Mutations in an antibody Fv modelled against Vibrio owensii GspS-beta

The binder covered a surface of GspS-beta, a type II secretion system pilot lipoprotein from Vibrio owensii, that ran from a helix through a polar loop and across neighbouring strands. Aliphatic side chains lay beside acidic ones on this surface, and the helix presented a histidine. All structures and binding effects described here are computational estimates that experiments would have to confirm.

Target sequence: MARIQVISLLLLGATIQGCTAQSHYHQAITNQLAQNRSSLLIHDTQSLTGLNIIDSEVKDDTIQLTVQMPTLTESQAKTLPTSIAQAYCTQSDTLRLLNSGVRYHLSVLNQQLVPLTSFYVDSSQCP

Starting Fv: VH: EVKLEESGGGLVQPGGSMKLSCAASGFTFSKFLMDWVRQSPEKGLEWVAEILSKAKNYAIHYAESVKGRFTVSRDDSKSSVYLQMNSLRAEDTGIYYCSGVNFQYWGQGTLVTVSA VL: QVVLTQSPGIMSASPGEKVTITCSASSSVYNVYWFQQKPGTSPKLWIYSTSYLNSGVPARFRGSGSGTSYSLTISRMEAEDAATYYCQQRGLNTITFGGGTKLEIK

Binder residues are marked VH or VL, and all others belong to the target. Numbering is sequential along each chain. Initially, VH Phe27, VH Phe32 and VH Val101 covered the patch formed by Ile54 and Leu113, while VH Lys31 and VH Lys56 paired with Asp55. VL lay along the helix and the following loop. Each variant was made from and compared with the reference, the best design at that point.

VH S53T, in CDR-H2, scored far below the starting design. The serine had no stable target contact, and the threonine variant could not be placed reliably on the target. The contacts did not explain this, although a branched side chain may have disturbed the loop.

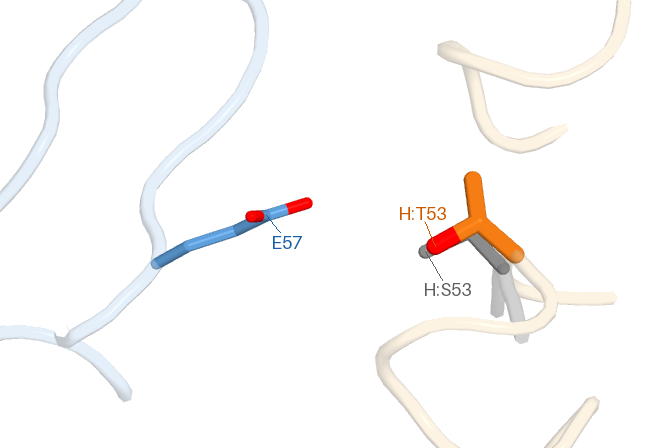
VH S53T near target Glu57, with the old side chain in gray, the new one in orange and the target residue in blue. Each close-up shows one of several predicted models, with close polar atoms joined by dashes; the text goes by what most predictions agree on, which may be fewer bonds.

VH L33I, in CDR-H1, was predicted to bind worse. Leucine had only grazed Ile42 and His43 on the helix, whereas isoleucine rested against Ile42. That closer hydrophobic contact offered no obvious reason for the decline, and leucine was retained.

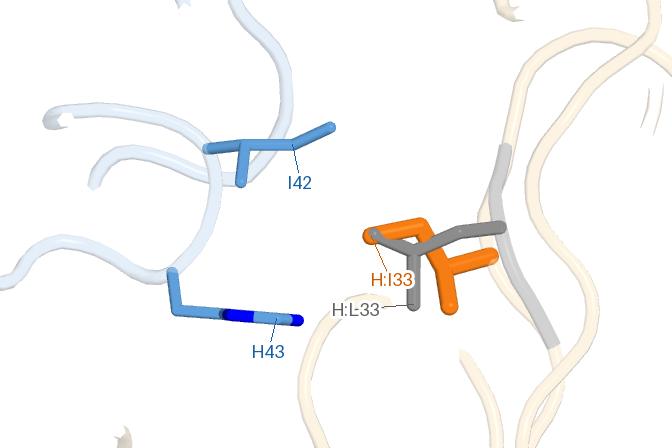
VH L33I beside target Ile42 and His43.

With VH A55S, in CDR-H2, the modelled interface improved. Alanine had scarcely reached Glu57, but the serine hydroxyl formed a hydrogen bond to it, plausibly suiting the carboxylate while adding little bulk. Elsewhere, VH Leu33 settled against His43, and the VL Gly91 backbone lost its bond to that histidine. This variant became the reference.

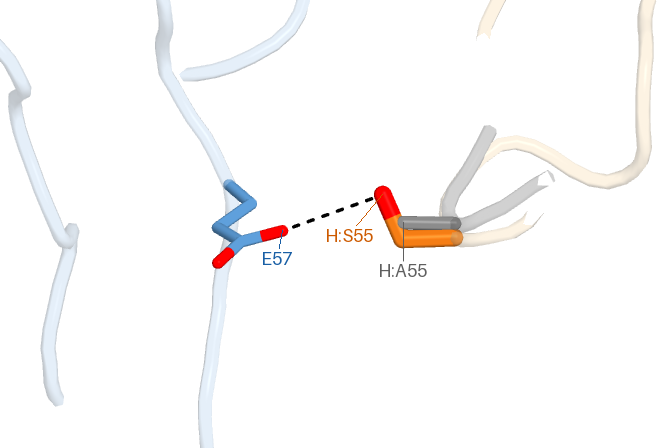
VH A55S beside target Glu57.

VH F32W/VL Y30N/VL S49G was expected to be a weaker binder than the new reference. Tryptophan kept the phenylalanine's packing against Ile54 and Asp55 and also reached Thr66, Leu109 and Leu113. VL Asn30 replaced packing against Asp44 with a hydrogen bond, while VL Gly49 gave up the serine's bond to Thr45. VH Lys31 lost its contacts with Asp55 and Thr66, and VH Leu33 its packing against His43. These losses may have outweighed the wider aromatic contact.

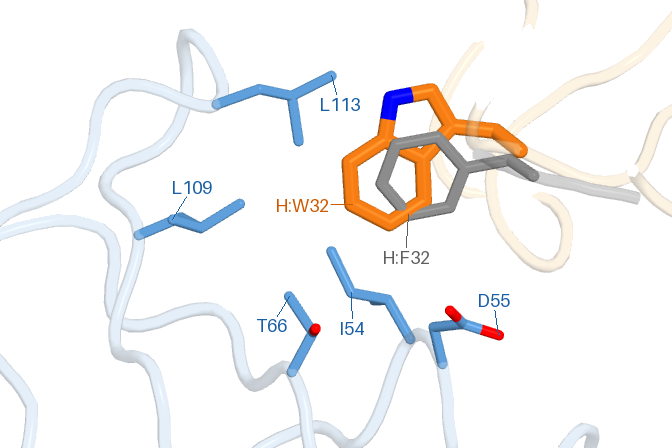
VH F32W with target Ile54, Asp55, Thr66, Leu109 and Leu113.

VH K31P/VL Y30N/VL R90Y scored far below the reference and gave no dependable binding geometry. In the reference, VH Lys31 formed a salt bridge with Asp55 and touched Thr66, VL Tyr30 lay against Asp44, and VL Arg90 against His43. Removing positive charge opposite an acidic surface was one possible cause.

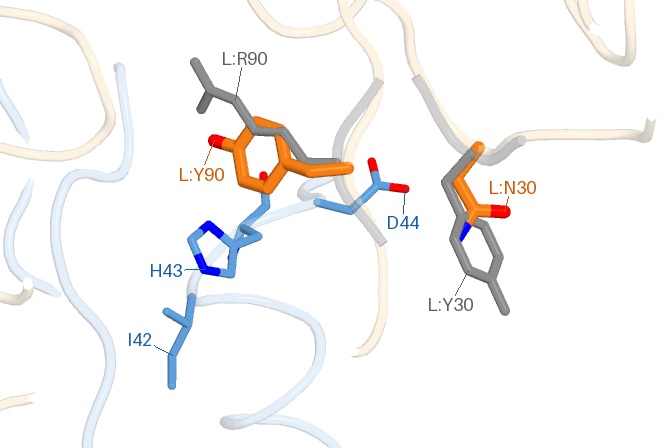
VL Y30N/VL R90Y laid onto the earlier design's pose, with target Ile42, His43 and Asp44.

VL Y30N alone scored about level with the reference and was not kept. This CDR-L1 position again traded ring packing against Asp44 for a hydrogen bond. Either interaction appeared adequate, suggesting that the accompanying mutations accounted for the two preceding declines.

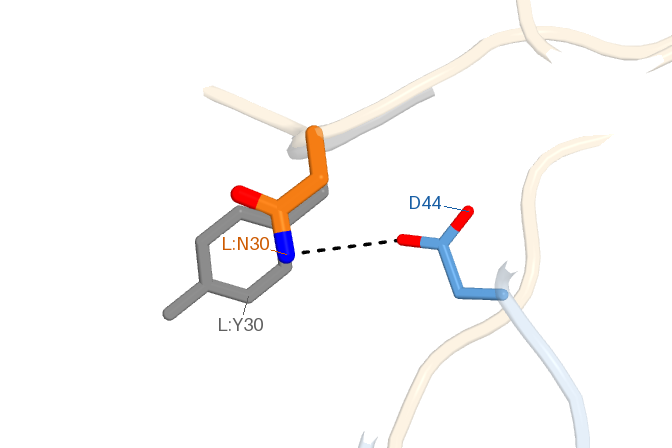
VL Y30N beside target Asp44.

VL N31Q, also in CDR-L1, left predicted binding essentially unchanged. The longer amide bonded to the backbone of Ser47 instead of Thr45. VL Tyr33 gained packing against Asp44, and VL Arg90 and VL Gly91 gained hydrogen bonds to His43, which lost its packing with VH Leu33. The rearrangement brought no net benefit, so asparagine stayed.

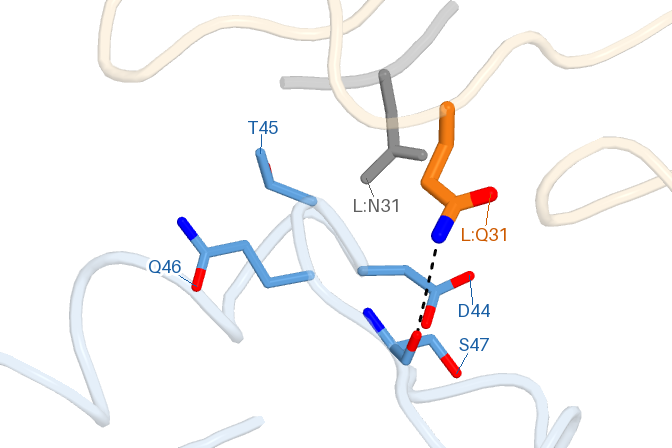
VL N31Q with target Asp44, Thr45, Gln46 and Ser47.

For VH Q104F/VL Y33T/VL L92N, the modelled interface deteriorated sharply, leaving the Fv's placement uncertain. VH Gln104 in CDR-H3 had hydrogen-bonded to Gln68, which a phenyl ring cannot do. VL Tyr33 had only brushed His43, Asp44 and Thr45, and VL Leu92 had lightly touched Ser39 and His43. The lost polar group may have mattered, but its effect was not isolated.

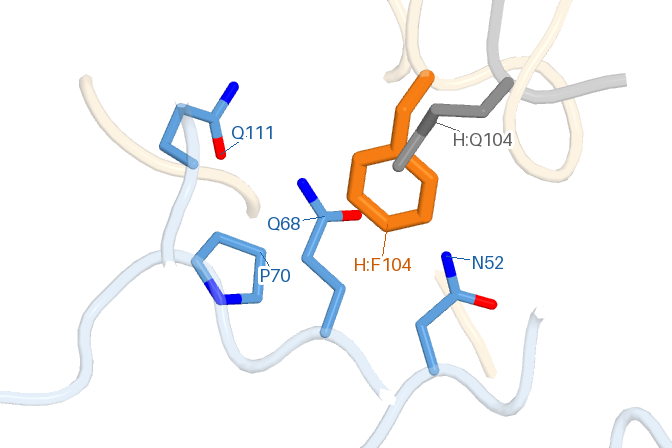
VH Q104F with target Asn52, Gln68, Pro70 and Gln111.

VL S55Y/VL R90S/VL L92F was predicted to bind far worse, and no reliable complex emerged. VL Ser55 had fitted against Pro70 and Gln111, VL Arg90 had lain against His43, and VL Leu92 had skimmed the helix. Crowding by the new rings and loss of the long arginine side chain were both plausible causes.

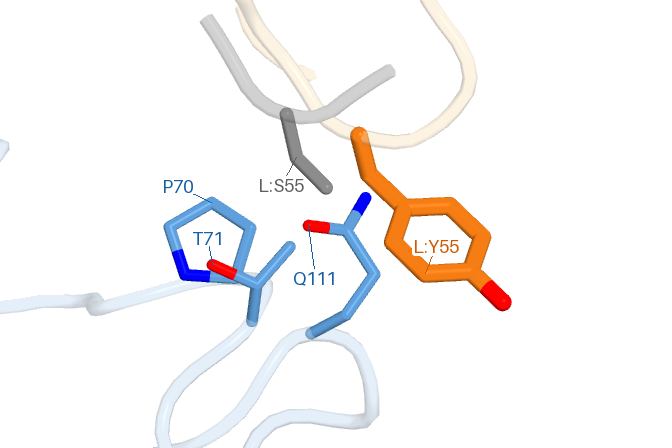
VL S55Y with target Pro70, Thr71 and Gln111.

VL Y52F/VL R90F/VL G91S scored far below the reference, with no well-defined orientation on the target. VL Tyr52 had bonded to the Ser47 backbone and covered Ser47, Thr49 and Gly50, and phenylalanine lacks its hydroxyl. The CDR-L3 mutations replaced the arginine resting on His43 and enlarged the glycine beside it. Any of these changes could have contributed.

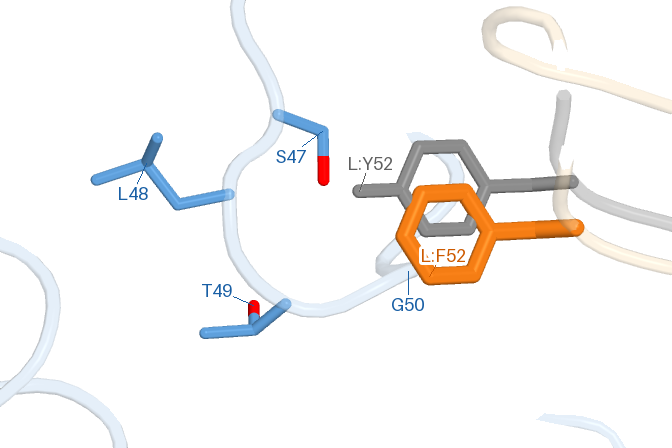
VL Y52F with target Ser47, Leu48, Thr49 and Gly50.

VH E50Q/VL Y30W/VL Y33S was expected to be a much weaker binder, and its contacts could not be assigned with confidence. VH Glu50 had hydrogen-bonded to His43, VL Tyr30 had packed against Asp44, and VL Tyr33 had sat loosely alongside. Neutralising the glutamate while resizing both tyrosine positions may have spoiled the fit where the helix met the loop.

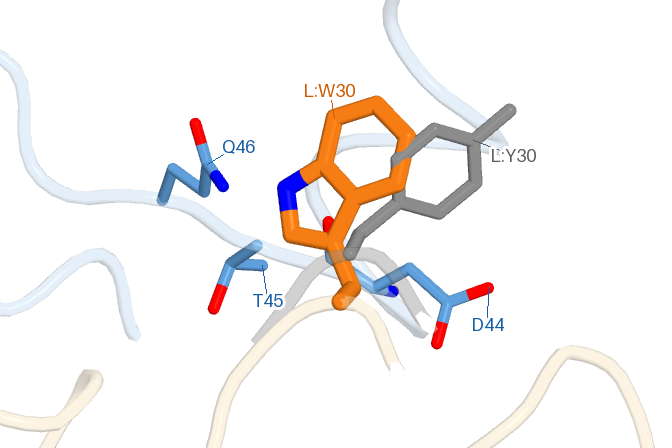
VL Y30W with target Asp44, Thr45 and Gln46.

VH F32W alone was predicted to bind worse. The larger CDR-H1 ring again extended beyond Ile54 and Asp55 to Thr66, Leu109 and Leu113, and VH Lys31 again lost its packing against Thr66. Both variants carrying this mutation thus suggested that tryptophan gained surface at its neighbour's expense.

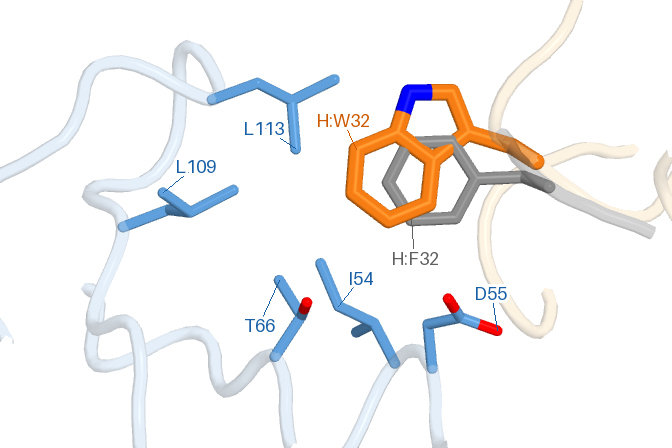
VH F32W among target Ile54, Asp55, Thr66, Leu109 and Leu113.

VH K31P alone scored far below the reference. Proline made only faint contact with Asp55, losing the lysine's salt bridge and its packing against Thr66. VH Phe32 also stopped packing against Asp55, and VH Leu33 against His43, so proline probably distorted CDR-H1 as well as removing a charge. This mutation could have sufficed to explain the earlier triple variant containing it.

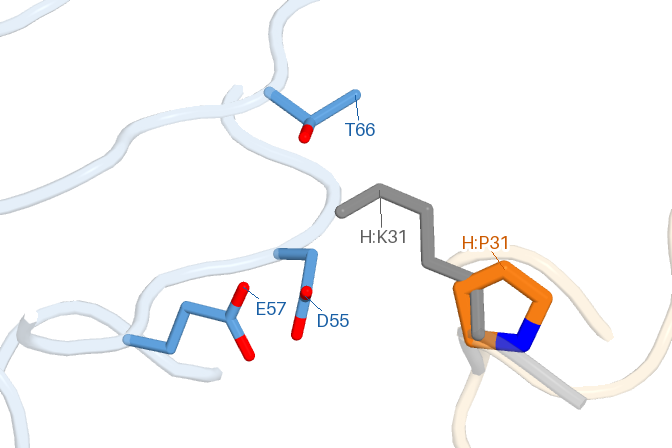
VH K31P with target Asp55, Glu57 and Thr66.

With VH L33P/VH E50D/VL Y48R, the modelled interface deteriorated greatly, and no trustworthy arrangement was found. VH Leu33 and VH Glu50 had both engaged His43. The framework residue VL Tyr48 had bonded to the Gly50 backbone and lain across Gly50, Leu51 and Asn52. A constrained backbone, a shorter acid and a charge in place of a ring could each have disrupted these contacts.

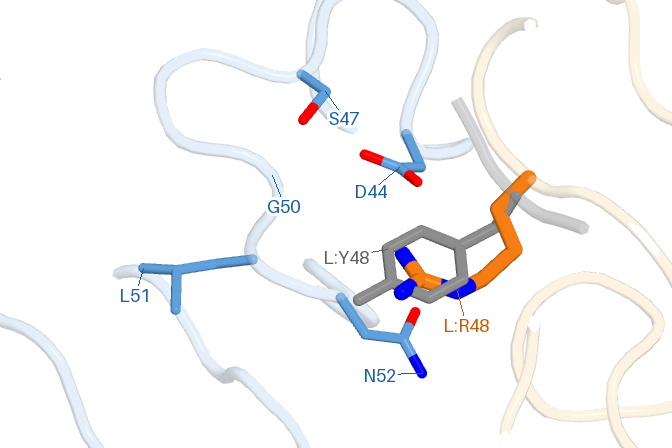
VL Y48R with target Asp44, Ser47, Gly50, Leu51 and Asn52.

VH Q104H was predicted to bind far worse. Histidine preserved the glutamine's hydrogen bond to Gln68, added one to Asn52 and packed against both. VL Gly91 gained a backbone bond to His43 and VL Leu92 met Ser39, while VH Leu33 lost its packing against His43. These apparently richer contacts did not explain the result.

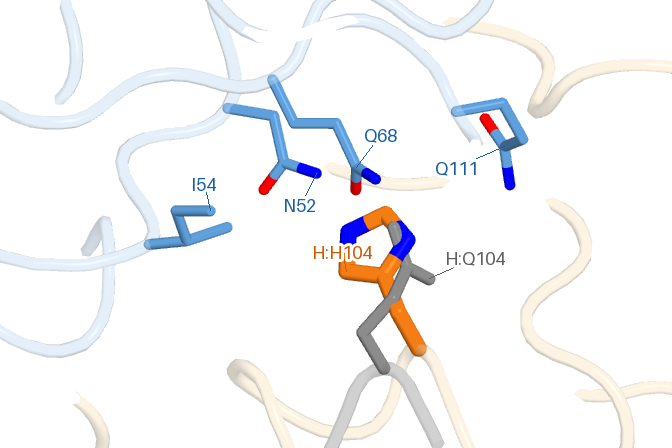
VH Q104H with target Asn52, Ile54, Gln68 and Gln111.

VH L33I/VH N102R/VL N54M scored above the reference and replaced it. Packing at VH position 33 moved from His43 to Ile42. In CDR-H3, arginine gave up the asparagine's bond to the Ile42 backbone and lay against Ile54, presumably using its aliphatic stem. VL position 54 stayed peripheral, brushing Asn52 and Pro70 instead of Gln111. VL Leu92 gained packing against Ser39, and VH Tyr105 lost a bond to Gln68. Since VH L33I alone had scored below the starting design, the gain probably arose from the other mutations or the changed context, but none could be credited individually.

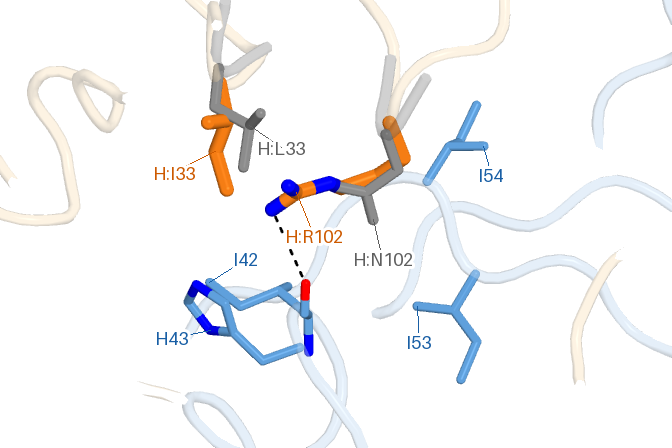
VH N102R/VH L33I with target Ile42, His43, Ile53 and Ile54.

VH L52F, in CDR-H2, was expected to be a weaker binder than this reference. Phenylalanine pressed against Ile42, which leucine had hardly reached, while VL Tyr30 lost its packing against Gln46. With VH Ile33 and VH Lys56 already at Ile42, the extra bulk may have shifted the Fv.

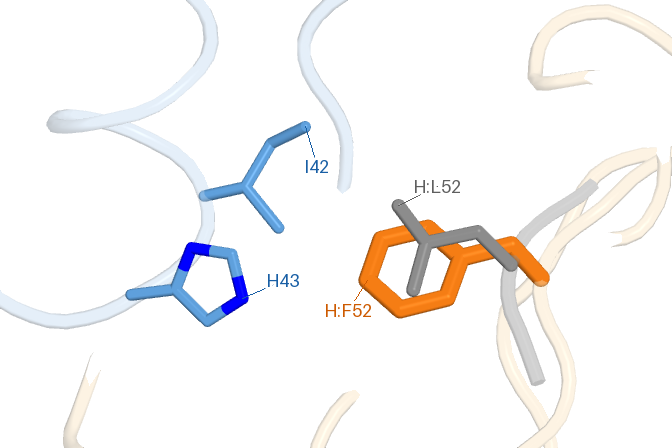
VH L52F beside target Ile42 and His43.

The best design overall carried VH L33I/VH A55S/VH N102R/VL N54M. It scored far above the starting design, and its interface was predicted with confidence.

Final Fv: VH: EVKLEESGGGLVQPGGSMKLSCAASGFTFSKFIMDWVRQSPEKGLEWVAEILSKSKNYAIHYAESVKGRFTVSRDDSKSSVYLQMNSLRAEDTGIYYCSGVRFQYWGQGTLVTVSA VL: QVVLTQSPGIMSASPGEKVTITCSASSSVYNVYWFQQKPGTSPKLWIYSTSYLMSGVPARFRGSGSGTSYSLTISRMEAEDAATYYCQQRGLNTITFGGGTKLEIK

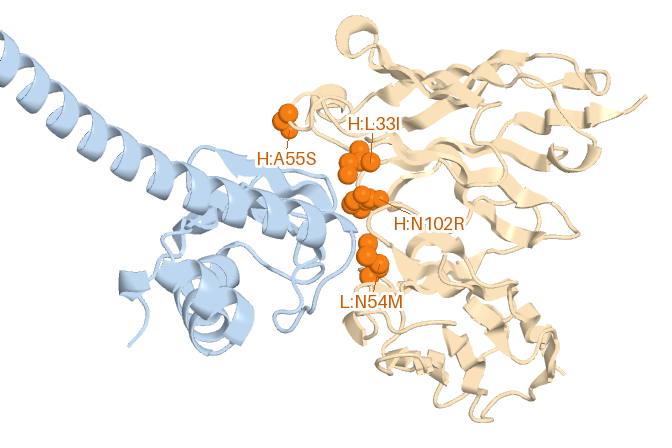
The final complex, with the target in pale blue, the binder in pale orange and side chains that differ from the start as orange spheres.

On the target's strands, the predictions favored hydrophobic packing bordered by partners for the acidic residues. VH Phe27, VH Phe32, VH Val101 and VH Arg102 covered Ile54 and the adjacent Leu113. Lysines at VH positions 31 and 56 paired with Asp55, a small hydroxyl at VH position 55 bonded to Glu57, and the VH Gln104 amide met Gln68. VH A55S was the only mutation to improve predicted binding when tested alone.

At the helix, the favored design placed aliphatic VH Ile33 against Ile42 and surrounded His43 with acidic VH Glu50, the long VL Arg90 side chain and hydrophobic VL Leu92. VL Tyr48 and VL Tyr52 covered the loop around Gly50. Most of these positions were changed only in combination, so their individual requirements remained uncertain. VL positions 30 and 31, near Asp44, tolerated alternative hydrogen-bonding side chains.

The predictions disfavored proline at VH position 31, threonine at VH position 53, and new or larger rings at VH positions 32, 52 and 104, even where those rings touched more of the target. Every combination that replaced VH Glu50, VL Tyr33 or VL Arg90 also scored far below its reference, which argued for keeping those residues.